The target is the archaeal DNA-directed RNA polymerase subunit Rpo6.

Target sequence: MDFESREIAPQDSQVLIGPPTLTRFERARIIGSRSLQLSLGAPILVDSSKKFNDTISIAVEELNLKVLPISIRRILPNGLYQDIPIDWLK

Starting nanobody, numbered sequentially along the chain: EVQLVESGGGVVQPGRSLRLSCAASGFTFSGSEMHWVRQAPGKGLEWIGYIDDLGDTDYNPSLKSLVTISRDDSTNTLYLQMNSLRAEDTAIYYCAKIGIGIGGLLPPGAEPAWGKGTLVTVSS

Structure prediction before any mutation:
Amino acid sequence: MDFESREIAPQDSQVLIGPPTLTRFERARIIGSRSLQLSLGAPILVDSSKKFNDTISIAVEELNLKVLPISIRRILPNGLYQDIPIDWLK
Amino acid sequence: EVQLVESGGGVVQPGRSLRLSCAASGFTFSGSEMHWVRQAPGKGLEWIGYIDDLGDTDYNPSLKSLVTISRDDSTNTLYLQMNSLRAEDTAIYYCAKIGIGIGGLLPPGAEPAWGKGTLVTVSS
């Protein structure tokens, strides 16, 4: 079996795989991953003068304010993928 | 094991409509985002659209006026309604789960999958 992952090179910074929005599953995965990072001591990227009850709430705020330097990878079954900065997604 | 079986393809005349079905098993269909993709002869894969677990849809802008995706969670079935078919819509149509990675990392259980496809030929 010879699978080769290939990035689709966008010509105009457009989303070519999937919707132009962050899906609920993608959002949940980002929040989960970031919440774990925060639990392990990662610096908080939002105004810490706000009160937060837990790392999930912090991660949600960071995502909503688009301060996370994260890309998602959307992968088609043939191995083609696009790395999409979350700033591109509504 | 994940199984996706597309059906409903065939030869249709231009201008006609066709509904494709995808029978899903081996995973929790009602909790999944599901996609349709197609591949025309000699071309790459083209994403058609998706439907999330709440029934909300979004589509490739170039196809949005021609297609509708729906789901029936009681029968674990995904549907693609295609209208006003054209010769360029000739393709193998796949229902699919798309893989989602964070920072280039694909967690276990997030692997992409698709069926064998169903051929749609638009020809007079």

All structures and outcomes here are predictions from a structural model, and none was verified by experiment.

## Round 1: position 103

The first mutation was G to Y at position 103, in the nanobody's CDR3, where the glycine made a backbone-to-backbone hydrogen bond with target S71. Predicted affinity stayed about the same, so the starting design remained the current lead. The tyrosine lay against target S33, Q37 and I70, but the hydrogen bond was gone, and the gain and loss may have cancelled.

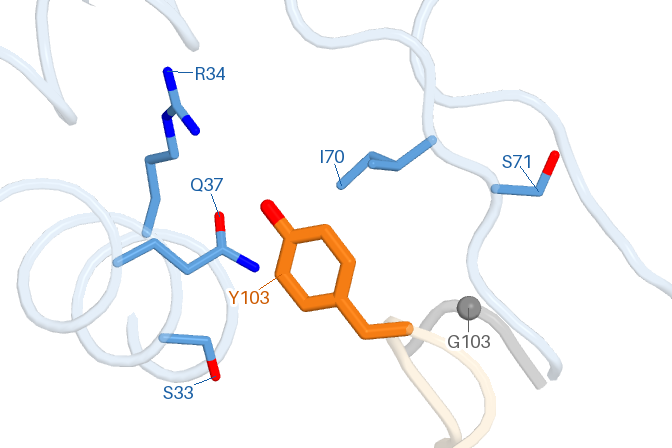
G to Y at position 103, with the old residue in gray, the new one in orange and target S33, R34, Q37, I70 and S71 in blue. Here and below, any dashes link polar atoms that lie close in one sampled model; the text goes by what most predictions agree on, which may be fewer bonds.

## Round 2: positions 33 and 102

E to L at position 33, in CDR1, was paired with I to S at position 102, in CDR3. The glutamate had hydrogen-bonded to target T23 and touched F25, while the isoleucine rested on target R29 and I72. The pair was predicted to destabilize the complex and was dropped. No reliable binding pose emerged, and neither mutation could be blamed separately.

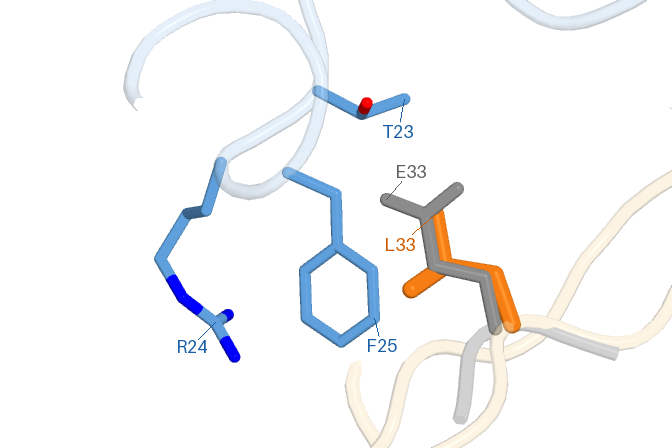
E to L at position 33, with target T23, R24 and F25.

## Round 3: position 107

Next came P to Q at position 107, a CDR3 residue that only grazed target R29. This was expected to enhance affinity, and the variant became the current lead. The glutamine packed against R29, probably because its longer, flexible side chain could reach that helical arginine more easily than a proline ring. The gain came despite losses elsewhere: binder I98 left target I75, binder I102 left target I72, and binder I100 gave up its backbone hydrogen bond to R29.

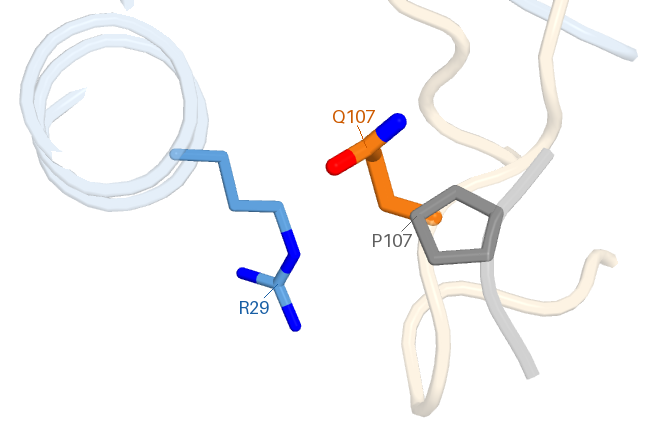
P to Q at position 107, beside target R29.

## Round 4: position 103

G to Y at position 103 was tried again, now with Q107 in the binder and the glycine only brushing target S71. This time the mutation was expected to reduce affinity, and it was not kept. The nanobody could not be placed with confidence, so contacts offered no explanation. The contrast with round 1 suggested that the tyrosine's effect depended on the rest of the loop.

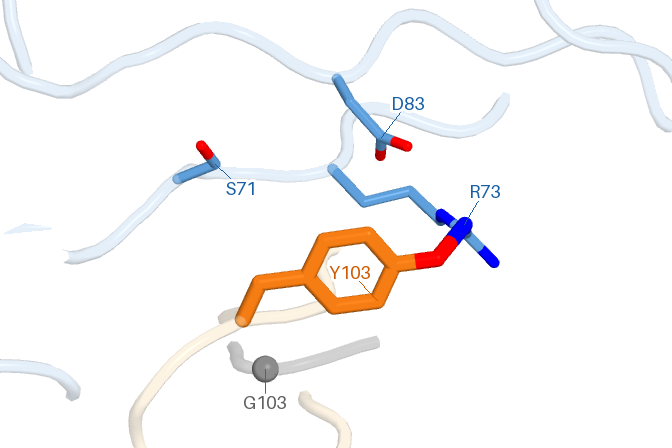
G to Y at position 103, with target S71, R73 and D83.

## Round 5: position 99

G to M at position 99 altered a CDR3 residue whose backbone was hydrogen-bonded to that of I75, on a target strand. Methionine was predicted to destabilize the complex, and the glycine stayed. There was no dependable pose to inspect, but pairing with this strand may require the close approach or backbone freedom that glycine allows.

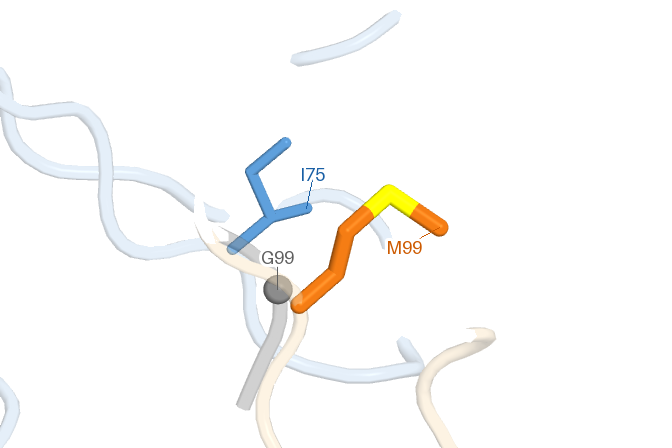
G to M at position 99, beside target I75.

## Round 6: position 112

Near the end of CDR3, P to W at position 112 replaced a proline that sat against target I75 and P77. A large reduction in affinity was predicted, and the current lead was unchanged. The variant had no well-defined pose. Plausibly the compact ring both shaped the loop and fitted a space too small for an indole.

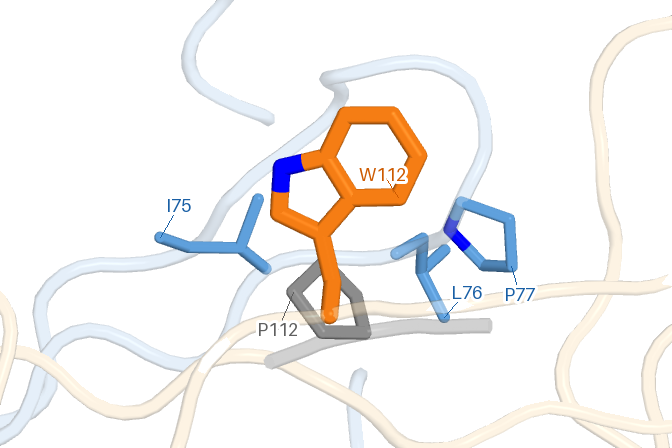
P to W at position 112, with target I75, L76 and P77.

## Round 7: position 100

I to Q at position 100 put a polar side chain where CDR3 had leaned on the target's helical E26 and R29. The mutation was expected to reduce affinity and was set aside. Glutamine still touched E26 and formed a hydrogen bond to R29, while the backbones of binder G103 and G104 gained bonds to target S71 and R73, respectively. These bonds apparently did not repay the loss of hydrophobic packing, perhaps because polar groups must shed water to form them.

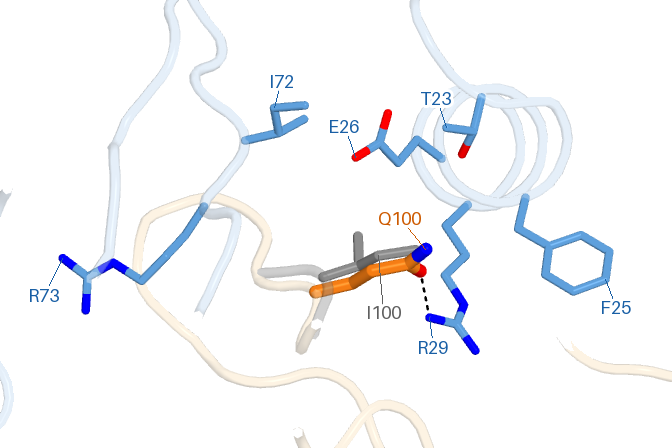
I to Q at position 100, among target T23, F25, E26, R29, I72 and R73.

## Round 8: positions 33 and 35

Two CDR1 mutations came together, E to D at position 33 and H to F at position 35. The glutamate had contacted target T23 and F25, whereas the histidine had no consistent partner on the target. The combination was predicted to destabilize the complex severely and was discarded. With no trustworthy pose, the shorter acid and the bulkier ring both remained possible causes.

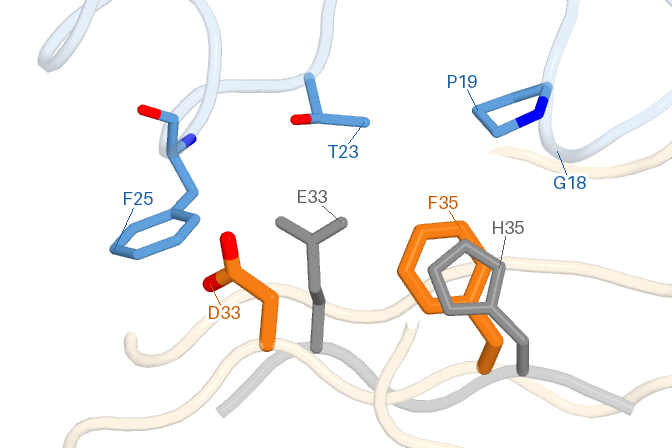
E to D at position 33 and H to F at position 35, with target G18, P19, T23 and F25.

## Round 9: positions 106 and 107

In CDR3, L to P at position 106 accompanied Q to L at position 107. The old leucine had just reached target I75, and the glutamine lay against target R29. Together they were expected to reduce affinity, so neither was retained. Binder P106 found no steady contact, L107 still packed against R29, and binder I98 and G103 regained their contacts with target I75 and S71. The contacts did not readily explain the loss, though proline may have strained the loop, or leucine may have suited a charged neighbor less well.

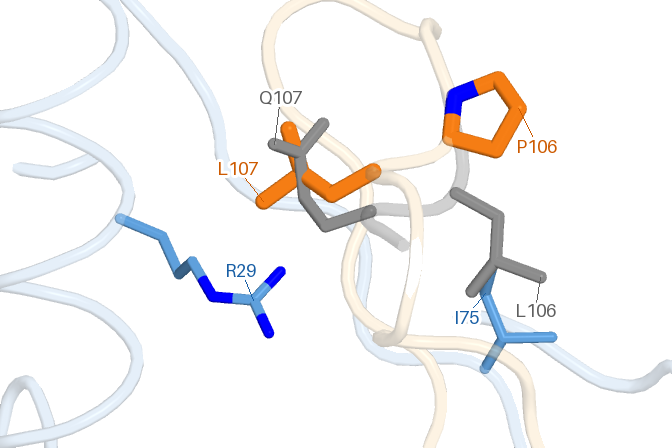
L to P at position 106 and Q to L at position 107, with target R29 and I75.

## Round 10: positions 54 and 107

This round combined L to Y at position 54, in CDR2, with Q to W at position 107. The outgoing residues had packed against target R24 and R29, respectively. The prediction was a destabilized complex, and the current lead stood. Aromatic rings can stack on arginine, but no convincing pose was found here, and either ring might have been too bulky.

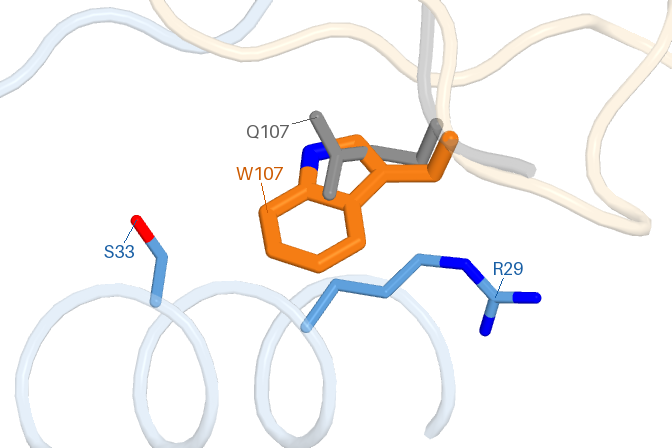
Q to W at position 107, with target R29 and S33.

## Round 11: position 106

L to F at position 106 changed only the leucine that skimmed target I75. Phenylalanine was expected to reduce affinity and was not adopted. The binding geometry was uncertain. Since the leucine made so little contact, its value may have lain in supporting the fold of CDR3, which would also fit round 9.

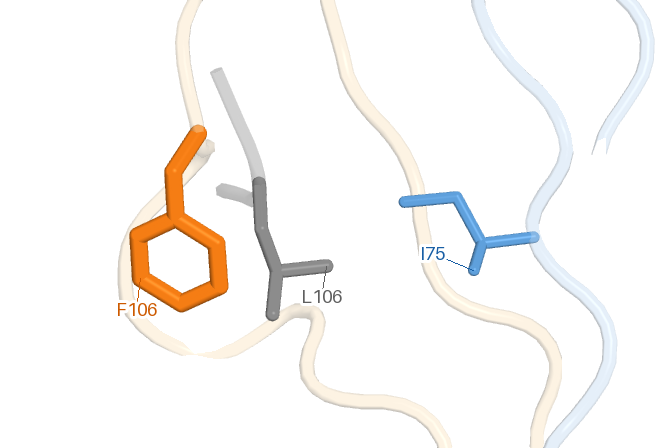
L to F at position 106, beside target I75.

## Round 12: position 33

E to S at position 33 removed the glutamate that hydrogen-bonded to target T23 and packed against T23 and F25. The mutation was predicted to stabilize the complex, and S33 joined Q107 in the current lead. The serine itself made no steady target contact. However, binder Q107 and A110 now reached F25, and Q107 hydrogen-bonded to target R29, although binder P112 lost target I75. A small, neutral residue probably let CDR3 settle against the target helix, which the leucine and aspartate tried earlier in pairs may not have allowed.

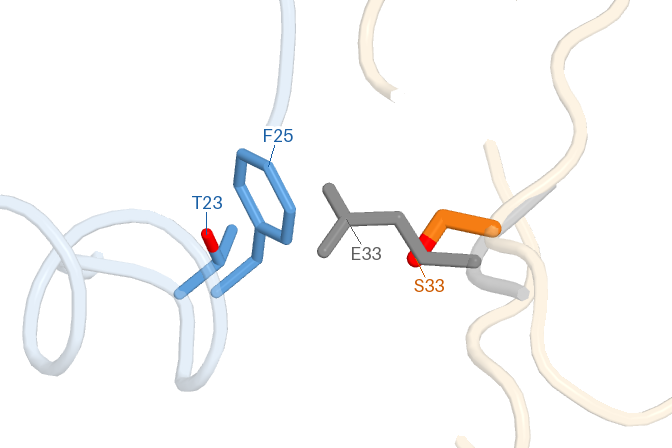
E to S at position 33, with target T23 and F25.

## Round 13: positions 50 and 99

Y to H at position 50, in CDR2, was made alongside G to Y at position 99. The original tyrosine had rested on P19 in a target loop, and the glycine paired with the backbone of target I75. These mutations were expected to reduce affinity sharply, and both were dropped. No credible pose was obtained. Crowding at position 99 would agree with round 5, but the histidine could also have contributed.

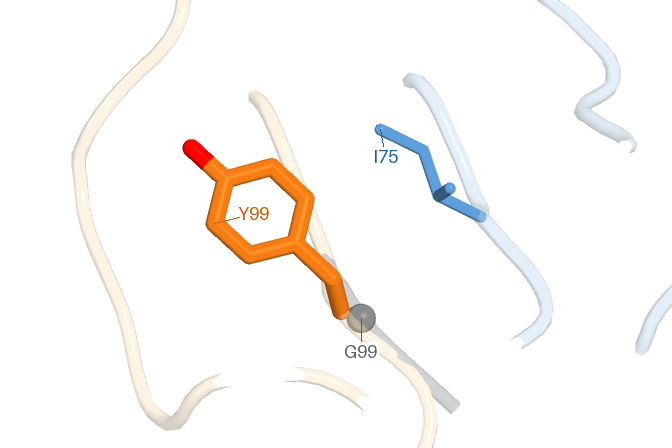
G to Y at position 99, beside target I75.

## Round 14: positions 101 and 103

Two CDR3 glycines were replaced, by G to V at position 101 and G to Y at position 103. The first had paired with the backbone of target R73, while the second by now had no lasting target contact. The double mutation was expected to enhance affinity, and both changes entered the current lead.

Binder V101 kept the backbone bond and added packing against target R73 and I75, while Y103 covered target S33, Q37 and I70. Elsewhere, binder L45 and A96 lost their contacts with the target stretch from L76 to N78. Valine favors strand geometry and may have steadied the loop for the tyrosine, but it was never tested alone, so the credit belonged to the pair.

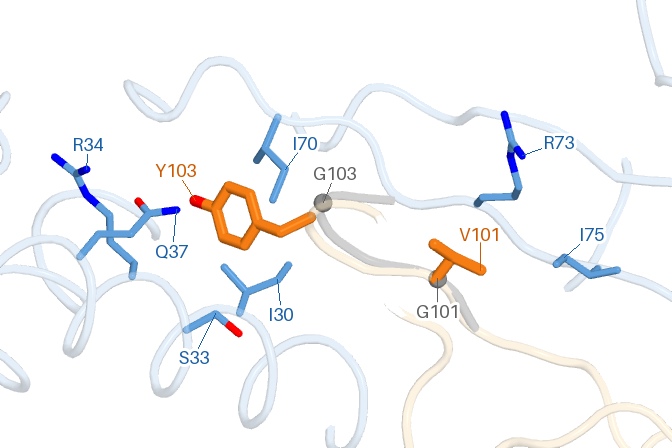
G to V at position 101 and G to Y at position 103, with target I30, S33, R34, Q37, I70, R73 and I75.

## Round 15: position 100

I to A at position 100 trimmed a side chain that now packed against target F25 and E26. This was predicted to destabilize the complex greatly, so the isoleucine was retained. Alanine made only glancing contact with target E26 and R73. Binder Q107 also lost F25, P108 lost its backbone hydrogen bond to target R29, and I102 shifted from target I30 to I72. Taken with round 7, this suggested that hydrophobic bulk here supported the neighboring contacts as well as its own.

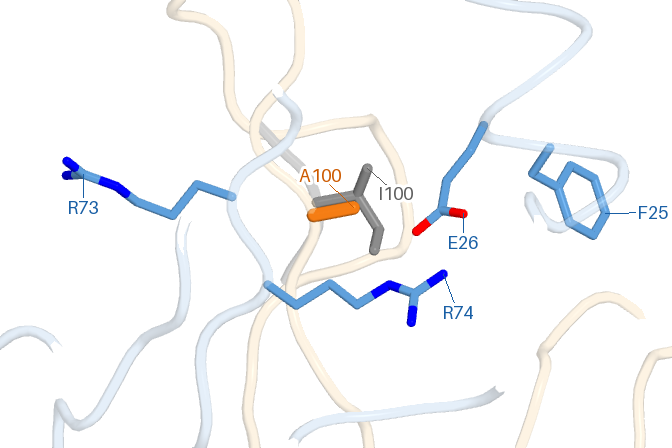
I to A at position 100, with target F25, E26, R73 and R74.

## Round 16: position 101

V to W at position 101 enlarged the residue that paired with the backbone of target R73 and packed against R73 and I75. Expected affinity was much reduced, and the valine stayed. Tryptophan kept the same hydrogen bond and packing partners, so the contacts did not account for the drop. The large ring may have fitted only with strain.

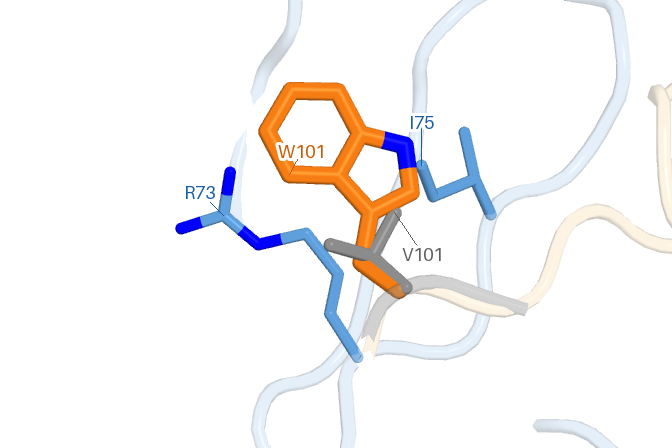
V to W at position 101, with target R73 and I75.

## Round 17: position 54

L to H at position 54 exchanged the CDR2 leucine lying against target R24. The predicted stability of the complex was essentially unchanged, and the current lead was kept. Histidine preserved the packing and added a hydrogen bond to R24, perhaps just offsetting the loss of a more hydrophobic side chain.

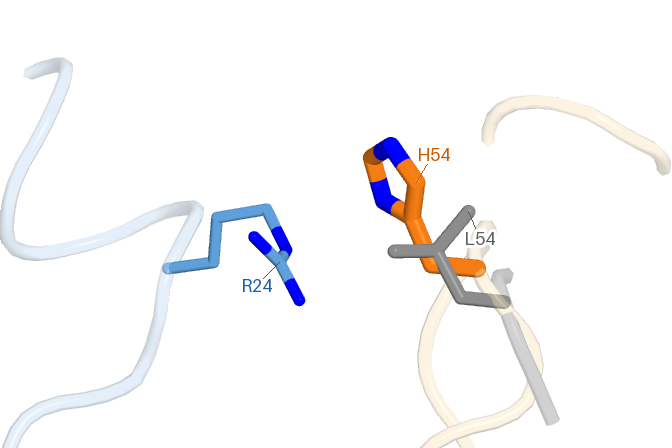
L to H at position 54, beside target R24.

## What the predictions favored

The best design of the series came from round 14 and was expected to have far higher affinity than the start. It carried E to S at position 33, G to V at position 101, G to Y at position 103 and P to Q at position 107.

Final sequence: EVQLVESGGGVVQPGRSLRLSCAASGFTFSGSSMHWVRQAPGKGLEWIGYIDDLGDTDYNPSLKSLVTISRDDSTNTLYLQMNSLRAEDTAIYYCAKIGIVIYGLLQPGAEPAWGKGTLVTVSS

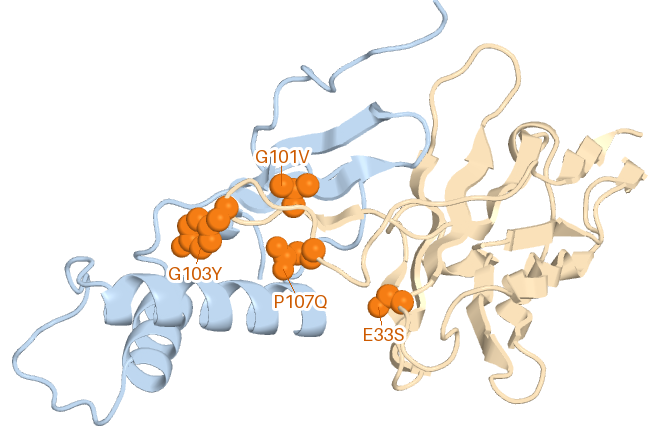
The whole final complex, with the target in pale blue, the nanobody in pale orange and the side chains that differ from the start as orange spheres.

The predictions favored a CDR3 that paired with a target strand while packing against the nearby helix. Along the strand, binder G99 and V101 made backbone bonds to target I75 and R73, with glycine preferred at position 99 and a compact, branched side chain at 101. Facing target F25, E26 and R29, the favored arrangement was hydrophobic isoleucine at 100 and hydrogen-bonding glutamine at 107, with a small serine at 33 that probably left them room. Binder I102 and Y103 extended the coverage along the helix, though tyrosine was part of a gain only alongside V101.

Around this core, binder D52 and D53 formed salt bridges with target R24, beside which leucine or histidine served about equally at position 54. Binder W47, Y50 and D58 met target P19, I98 lay against target I17, R74 and L76, and P112 and W114 held target P77.

The predictions argued against bulky replacements at positions 99, 101, 106 and 112, and against shrinking I100 or making it polar. They also gave no reason to trade a well-packed hydrophobic side chain for an extra hydrogen bond.